The target is exodeoxyribonuclease III from Otophysi, possibly a single domain of the protein.

Target sequence: MCFTNLISLLMRLFGWIYRKVMISDDGVETPVFFDLETTGLDTSTCDIVQLSAISGENSFNAYMLPRCRMTDGAARVTGLTVHDGTLHLHRRPVSTTPHRQALTGFISFLKTVNRPFLVGHNSIRFDWPILMRVLKEFGLSEEFGEVVSGCVDTLSMSREMFRLERYSQPFLVLHFLRQTYGAHDATEDARTLQELYGVWKPS

Starting nanobody, numbered sequentially along the chain: QVQLVESGGGLVQAEGSLRLSCLVSGDIFNYLNPGWYRQAPGKQREFVARIFSTGKTDYADSVRGRFTISKDNSKKTLYLQMGSLQPEDTAVYYCRLLAWMIYWGQGTQVTVSS

Predicted starting complex, target first:
């Protein structure tokens, strides 16, 4: 065993021990930051194309071949398109997962988190109703509801906590983190939301 | 706006019982998995119990079998029935609600004398 590998192993073990002790006894629910990319903006009819989630250093990401047409607006904004029955991101093919498997994988990810709750930006009006509808379609509402304790909307939260001109995620990221940020990459959207939440330290 | 108001705390002898109540103002109670937490002097706040929208319950190991969480959606009230109380159960008890914001009540003191 290389000396460098032994140090890396010990640091991973320490991280595991620290995480187990601190998570199990703090009594606080753990945020899971999530974002959806969809075929359109109509929460009653659109389909999920990407579901991303982040909690700490752990992440989940799944692409799904949409069951309805990508609107031109959604394609332009997200870079997601369907060509010859294959999903592409920025004109490069990406691997997809059937919706049921993606959703059960997401629920499995949530089960690895101690007392998870979802955090999303504008999620009460957009991401949450879409997710709930699609979970119900696949008969997963009860399984999900027994794992997730609730959902926090950082748009609503920021409006109550601060007096600002704007509350869009790009504005909040620039204002609190002093970063420019590439919107509509669901993984990066979820990661920057985790950073904002950490700075705000809502209790 | 949402407010949480706990009541039912007090002084009780060991092996006694108390019932805590948490009145939730607002229209969101039926969509949440509300819960009870407690904080003893000099200690970190810890999870006690929660109830899911399905009616399923989850308890900390230290209270399982002695405490029962329930809710009454028509009264917008969360309950914690505490039985077989011990001095180690002495703490301020809080109800908590997750919605678009994180909401805590003001707390109610429970003191268990030996």
């Amino acid at each position: 065993m290389c000396f460098t590998n032994l140090i890396s192993l010990l640091m991973r073990l320490f991280g595991w021990i620290y995480r187990k002790v601190m998570i199990s006894d703090d009594g606080v629910e753990t945020p899971v930051f999530f974002d959806l990319e969809t075929t359109g903006l109509d929460t009653s009819t659109c389909d999920i194309v990407q579901l991303s989630a982040i909690s700490g250093e752990n992440s989940f990401n799944a692409y799904m071949l949409p069951r309805c047409r990508m609107t031109d607006g959604a394609a332009r904004v997200t870079g997601l398109t369907v060509h010859d029955g294959t999903l592409h991101l920025h004109r490069r093919p990406v691997s997809t997962t059937p919706h049921r498997q993606a959703l059960t994988g997401f629920i499995s990810f949530l089960k690895t988190v101690n007392r998870p709750f979802l955090v999303g930006h504008n999620s009460i009006r957009f991401d949450w109703p879409i997710l709930m509808r699609v979970l119900k379609e696949f008969g997963l509402s009860e399984e999900f509801g027994e794992v997730v304790s609730g959902c926090v909307d950082t748009l609503s939260m920021s409006r109550e906590m601060f007096r600002l001109e704007r509350y869009s995620q790009p504005f909040l990221v620039l204002h609190f983190l002093r970063q420019t940020y590439g919107a509509h990459d669901a993984t990066e959207d979820a990661r920057t939301l985790q950073e904002l939440y950490g700075v705000w330290k809502p209790s | 706006q949402v407010q949480l108001v706990e009541s039912g705390g007090g002084l009780v002898q060991a092996e006694g019982s108390l019932r805590l109540s948490c009145l939730v103002s607002g229209d969101i109670f039926n969509y949440l998995n509300p819960g009870w937490y407690r904080q003893a002097p000099g200690k970190q706040r810890e999870f006690v119990a929660r109830i899911f929208s399905t009616g399923k319950t989850d308890y900390a190991d230290s209270v399982r079998g002695r405490f029962t969480i329930s809710k009454d959606n028509s009264k917008k009230t969360l309950y914690l029935q505490m039985g077989s109380l011990q001095p180690e159960d002495t703490a301020v008890y809080y109800c908590r609600l997750l919605a678009w914001m994180i909401y805590w009540g003001q707390g109610t003191q429970v003191t268990v004398s030996s």

All structures and binding effects described here are computed predictions, and none has been measured.

The first candidate changes Leu32 to Val in CDR1 of the binder, where the leucine has no stable contact with the target. The substitution is expected to reduce affinity, and the starting design remains the template. The complex cannot be modelled with confidence, so the contacts offer no explanation.

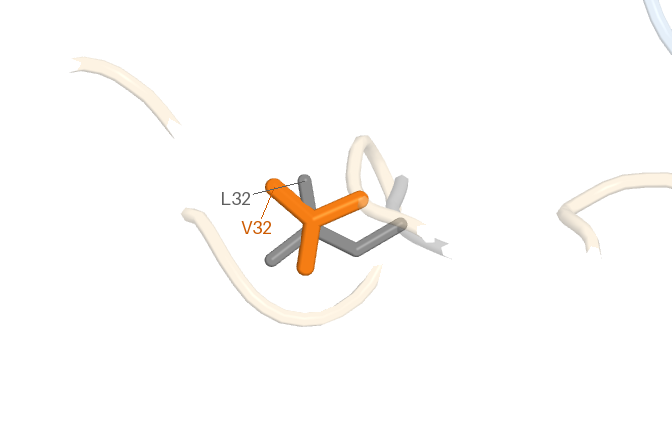
Leu32 to Val, with the old side chain gray and the new one orange; target residues, blue in the close-ups, are too distant to appear here. These views use one predicted model apiece and draw its polar contacts as dashes; the text follows the consensus of the predictions, so the two can differ.

In CDR2, Phe52 rests against target Glu146, and the next candidate changes Phe52 to Trp. The calculation disfavors it, and the template is kept. No reliable binding geometry emerges; the larger ring may be hard to accommodate beside the target helix.

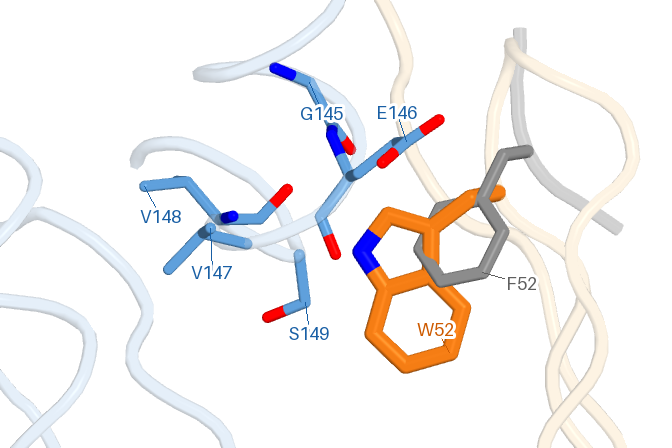
Phe52 to Trp, with target residues Gly145 to Ser149.

Arg96 to Lys alters a CDR3 residue that forms a salt bridge with target Glu29. Predicted affinity is essentially unchanged, and arginine stays. Lysine forms the same bridge, suggesting that either positive side chain can serve this acidic partner.

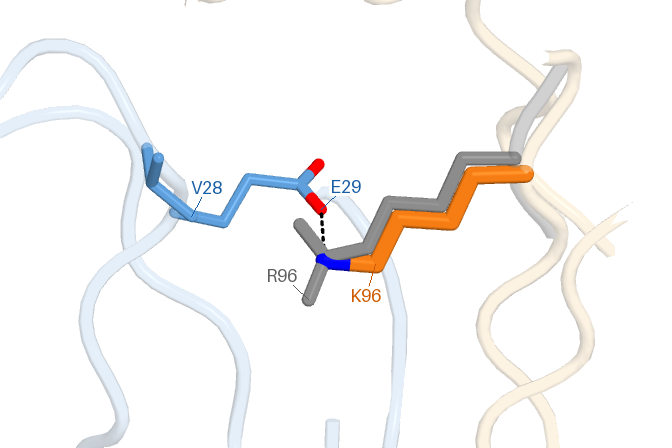
Arg96 to Lys, with target Val28 and Glu29.

Asn33 to Gly removes a CDR1 side chain that lies against target Ser149 and hydrogen-bonds to the target backbone at Val148 and Ser149. This is expected to enhance affinity greatly, and the candidate becomes the template. Gly33 makes a backbone-to-backbone hydrogen bond with target Ser149. Binder Leu32 now reaches target Trp128 and Gly150, and binder Phe52 reaches target Val147, although binder Arg50 loses its salt bridge to target Glu29. Removing the side chain probably lets the two main chains approach more closely.

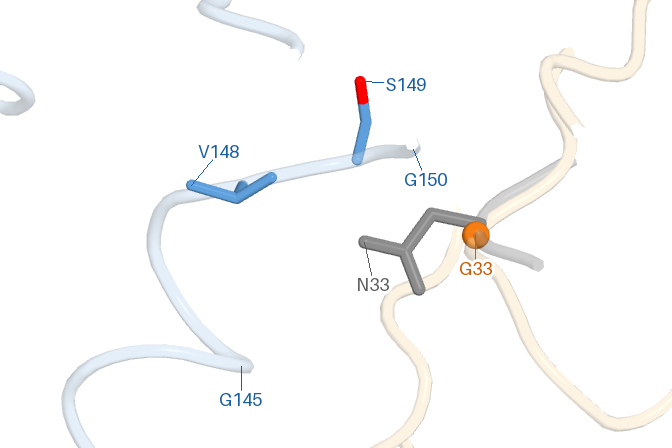
Asn33 to Gly, with target Gly145, Val148, Ser149 and Gly150.

The next candidate combines Ile28 to Thr in CDR1 with Leu98 to Phe and Met101 to Ser in CDR3. Ile28 has no steady partner. Leu98 contacts target Glu29, Phe117 and Gly150 and pairs with the Cys151 backbone, while Met101 covers target Ser156, Met157 and Glu160. The calculation shows no clear preference, so the template stands. Thr28 remains unengaged, and Phe98 adds target Ser149 and Val152 but loses the backbone bond. Ser101 only grazes the target, and binder Ile102 leaves target Pro202. Gains and losses may cancel.

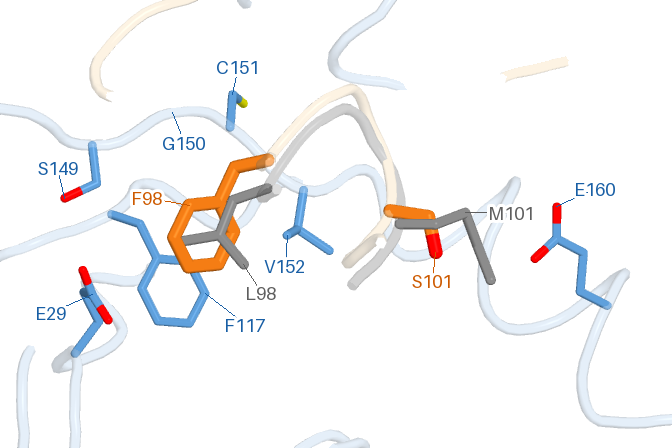
Leu98 to Phe and Met101 to Ser, with target residues including Phe117, Val152 and Glu160.

Gly33 to Ser adds a small side chain where the binder backbone bonds to target Ser149. Affinity is expected to fall, and glycine is retained. The bond survives and serine touches Ser149, but binder Trp100 loses target Trp128 and Cys151, and binder Ile102 loses target Met157. Even a small group here seems to displace CDR3.

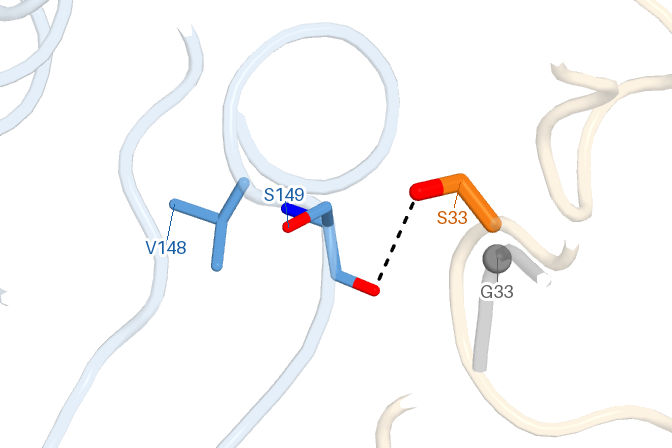
Gly33 to Ser, with target Val148 and Ser149.

Phe52 to Met and Thr54 to Ser, both in CDR2, are tested with Met101 to Leu. On the target, Phe52 spans Gly145 to Val148, Thr54 touches Glu142 and Glu146, and Met101 lies against Ser156, Met157 and Glu160. The combination is favored by the calculation and becomes the template. Met52 contacts target Glu146 and Val147, and Leu101 keeps its predecessor's partners. Binder Ser54 and Ser53 both gain hydrogen bonds to the target Gly145 backbone, and the salt bridge from binder Arg50 to target Glu29 returns. Slimmer side chains may let CDR2 settle against the helix end, but no single substitution can be credited.

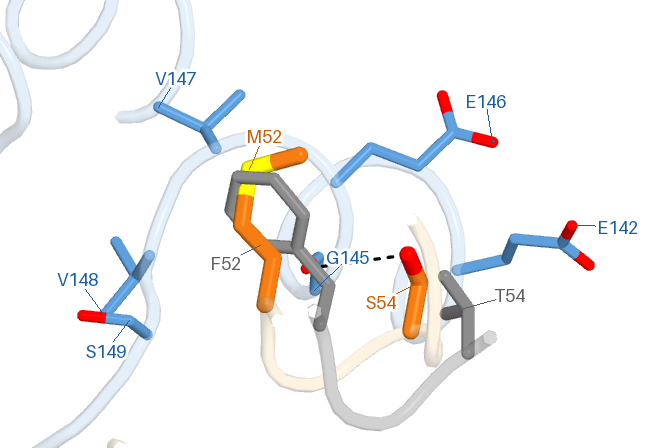
Phe52 to Met and Thr54 to Ser, with target Glu142 and Gly145 to Ser149.

Pro34 to Met replaces a CDR1 residue with no lasting target contact. A large drop in affinity is expected, and proline stays. Methionine finds no partner either, while binder Met52 loses target Val147 and binder Ser53 loses its main-chain bonds to target Gly145 and Val148. The rigid proline may help position the neighboring binding loops.

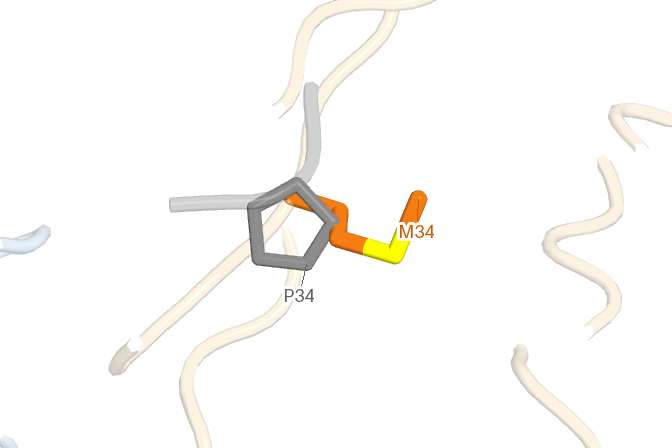
Pro34 to Met, with no target residue near enough to be drawn.

Another candidate pairs Ser53 to Asn with Leu98 to His. Ser53 hydrogen-bonds to the target backbone at Gly145 and Val148; Leu98 contacts target Phe117, Gly150 and Val152 and bonds to the Cys151 backbone. The pair is strongly disfavored by the calculation and is discarded. Asn53 merely brushes target Gly145. His98 hydrogen-bonds to target Glu29 but gives up Val152 and Cys151, and binder Arg50 loses its salt bridge. Weaker backbone pairing in both loops is a plausible cause.

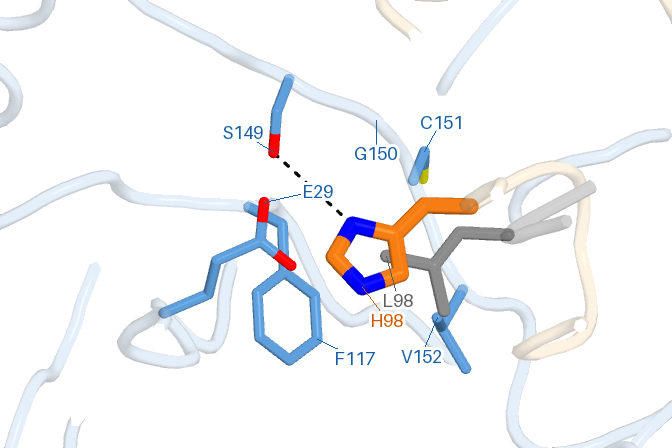
Leu98 to His, with target residues including Glu29, Phe117, Cys151 and Val152.

Gly33 to Phe, Tyr59 to Ile and Arg96 to Phe are introduced together, one in each CDR. The original residues hydrogen-bond to target Ser149, hydrogen-bond to target Arg115 and form a salt bridge with target Glu29, respectively. The candidate is expected to reduce affinity sharply and is dropped. Its placement on the target is uncertain. Crowding at position 33 and the missing charge at 96 could both contribute.

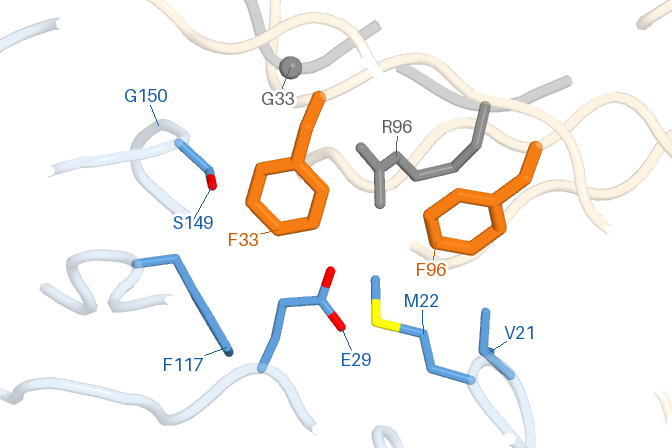
Gly33 to Phe and Arg96 to Phe, with target residues including Glu29, Phe117 and Ser149.

Tyr59 to Phe is next combined with Ile102 to Thr. Tyr59 makes a backbone hydrogen bond with target Arg115, and Ile102, in CDR3, sits against target Val152 and Met157. The calculation strongly disfavors the pair, leaving the template unchanged. Phe59 disengages, Thr102 touches target Ser203 instead, and binder Arg50 loses its links to target Glu29 and Ser149. Threonine probably suits the hydrophobic patch poorly, though its effect is not isolated.

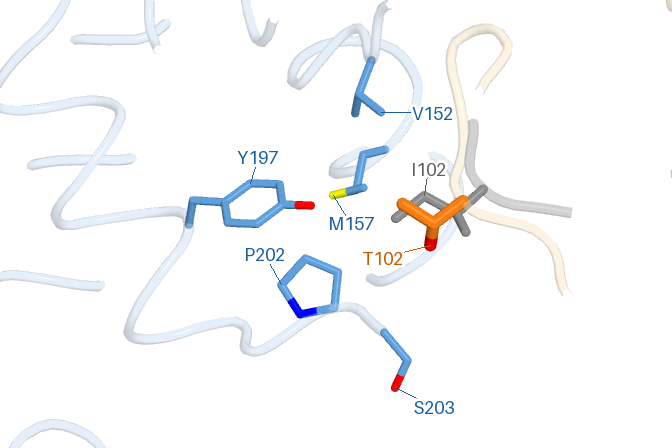
Ile102 to Thr, with target residues including Val152, Met157 and Ser203.

Ile28 to Thr returns, now with Ser53 to Ile. Ile28 has no persistent contact, whereas Ser53 bonds to the target backbone at Gly145 and Val148. The pair is expected to enhance affinity and becomes the template. Ile53 preserves the main-chain bonds and adds side-chain contact with target Trp128, Gly145, Val148 and Ser149. Thr28 still has no partner, so burial of isoleucine against this largely nonpolar patch is the likelier explanation, although neither substitution is tested alone.

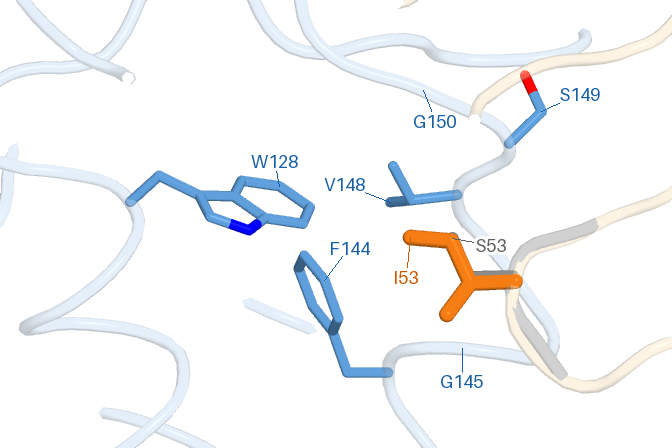
Ser53 to Ile, with target residues including Trp128, Gly145, Val148 and Ser149.

Met52 to Phe and Ser54 to Leu enlarge side chains in CDR2. Met52 lies along target Glu146 to Val148, and Ser54 hydrogen-bonds to target Gly145 and touches Glu146. Much lower affinity is predicted, and neither substitution is kept. Phe52 extends to target Ser149, but Leu54 shifts toward target Ser141 and Glu142 and loses the hydrogen bonds. Binder framework residues Tyr37 and Phe47 also lose target Glu29, suggesting that the added bulk tilts the nanobody.

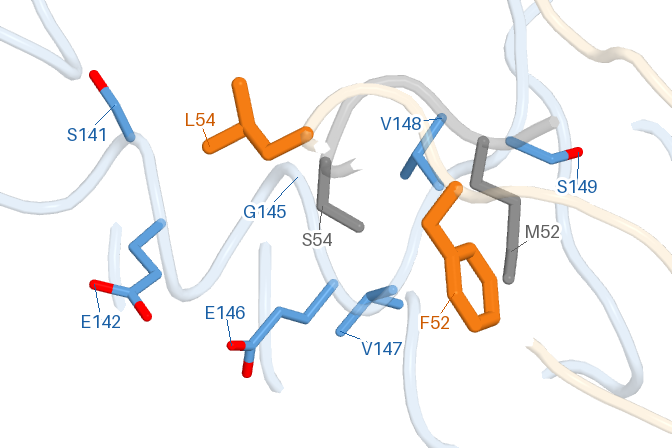
Met52 to Phe and Ser54 to Leu, with target Ser141, Glu142 and Gly145 to Ser149.

Leu32 to Val is tested again, on a template where leucine contacts target Trp128 and Gly150. The calculation disfavors it, so leucine stays. Valine retains only Gly150, apparently being too short to reach the tryptophan, and binder Leu98 loses its backbone bond to target Cys151. Reach may be only part of the reason, since valine is also disfavored in the starting design, where leucine lacks these contacts.

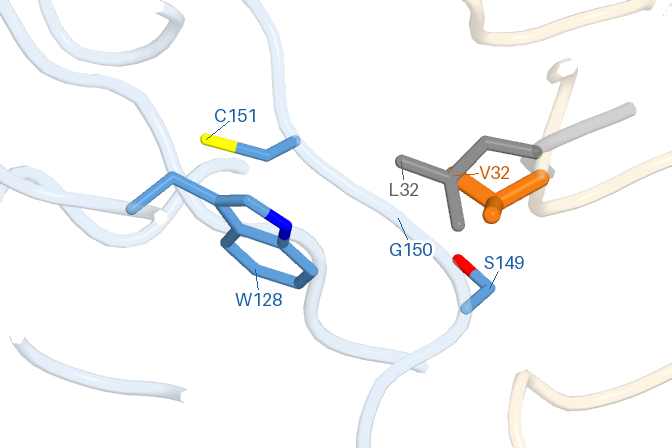
Leu32 to Val, with target Trp128, Ser149, Gly150 and Cys151.

Ile51 to Pro accompanies Arg96 to Gln. Ile51, in CDR2, makes only marginal contact with target Ser149, while Arg96 bridges to target Glu29. This candidate is expected to reduce affinity substantially and is set aside. Pro51 has no stable contact, Gln96 offers Glu29 only a neutral hydrogen bond, and binder Gly33 loses its bond to target Ser149. Either the lost charge or a backbone distorted by proline could be responsible.

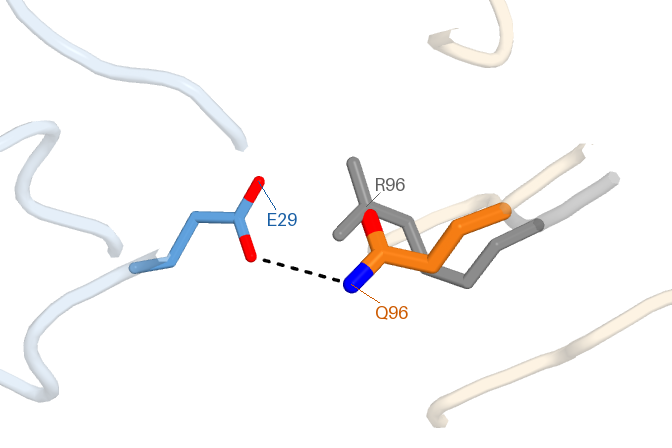
Arg96 to Gln, with target Glu29.

Met52 to Gln places a polar side chain of similar length where methionine contacts target Glu146, Val147 and Val148. The calculation rates the two about equally, and methionine is retained. Glutamine keeps those contacts, adds target Ser149 and hydrogen-bonds to the target Glu146 backbone. Shape and flexibility may matter more here than hydrophobicity.

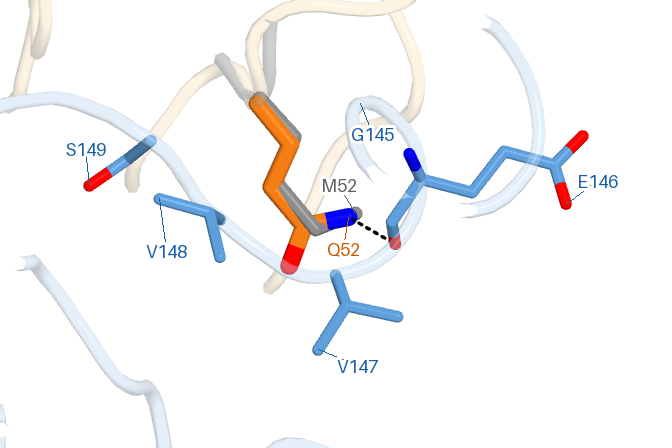
Met52 to Gln, with target residues Gly145 to Ser149.

Arg50 to Asp, Ser54 to Arg and Tyr59 to Phe all fall in CDR2. Arg50 bridges to target Glu29 and bonds to the Pro116 backbone, but lies near the like-charged target Arg115. Ser54 bonds to target Gly145, and Tyr59 to target Arg115. The set is strongly disfavored by the calculation and is not adopted. Asp50 pairs with target Arg115 but now sits near the negative Glu29, trading one repulsion for another. Arg54 keeps a main-chain bond to target Gly145, Phe59 disengages, and binder Tyr37 and Phe47 lose target Glu29. Disruption around that glutamate probably contributes.

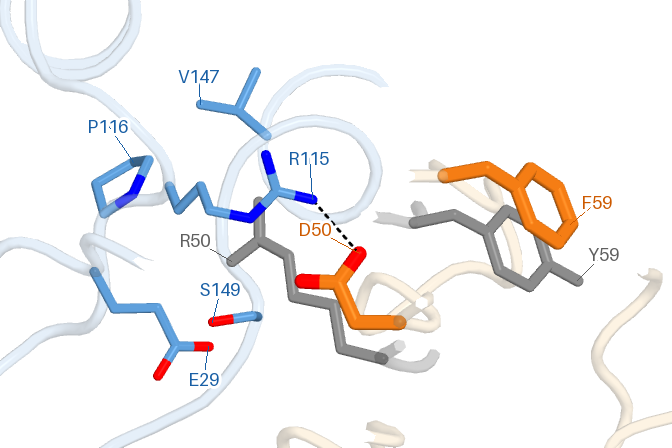
Arg50 to Asp and Tyr59 to Phe, with target residues including Glu29, Arg115 and Pro116.

Asp58 to Tyr replaces a CDR2 residue that forms a salt bridge with target Arg115. It is expected to reduce affinity, and the template is kept. Tyrosine only skims target Glu146, and binder Tyr37 and Phe47 lose their contacts with target Glu29. Aspartate probably helps offset the positive charge where target Arg115 meets binder Arg50 and Arg64.

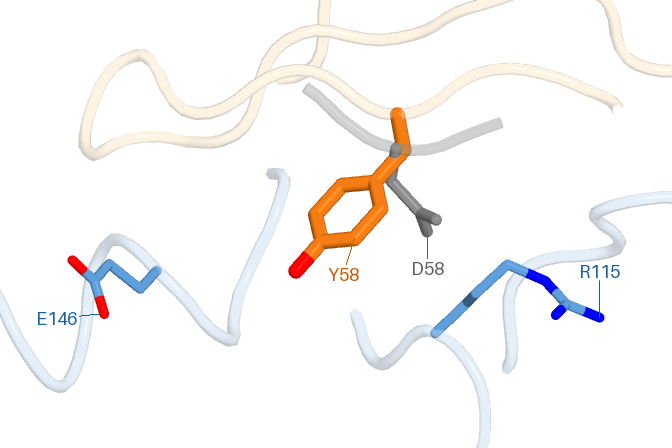
Asp58 to Tyr, with target Arg115 and Glu146.

The best design overall carries Ile28 to Thr, Asn33 to Gly, Phe52 to Met, Ser53 to Ile, Thr54 to Ser and Met101 to Leu. Its interface is modelled with confidence, and its predicted affinity is far higher than that of the starting design.

Final sequence: QVQLVESGGGLVQAEGSLRLSCLVSGDTFNYLGPGWYRQAPGKQREFVARIMISGKTDYADSVRGRFTISKDNSKKTLYLQMGSLQPEDTAVYYCRLLAWLIYWGQGTQVTVSS

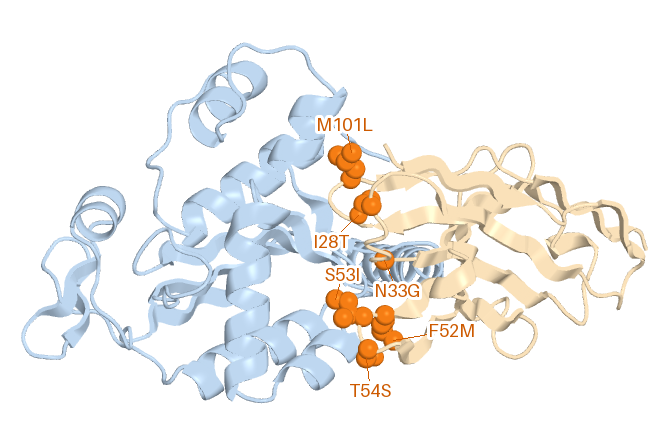
The final complex, with the target pale blue, the binder pale orange and side chains that differ from the start as orange spheres.

The predictions favor a binder whose main chain pairs closely with the target between Gly145 and Asp153, through binder positions 33, 53, 54, 98 and 100. Glycine is preferred at 33, supported by proline at 34. The best design also has a small polar residue at 54 and a flexible one at 52, where methionine and glutamine are comparable. Hydrophobic side chains surround these bonds: binder Leu32, Ile53 and Trp100 meet target Trp128, Leu98 meets target Phe117, and Leu101 and Ile102 meet target Met157.

At the charged edge, the predictions favor positive residues at binder positions 50 and 96 for target Glu29, with Tyr37 and Phe47 alongside, and Asp58 and Tyr59 for target Arg115. They argue against adding a side chain at 33, shortening Leu32, placing tryptophan at 52, or replacing Pro34 with methionine or Asp58 with tyrosine. Bulk at 54, threonine at 102 and loss of positive charge at 50 or 96 also appear best avoided, although these are tested only in combination with other substitutions.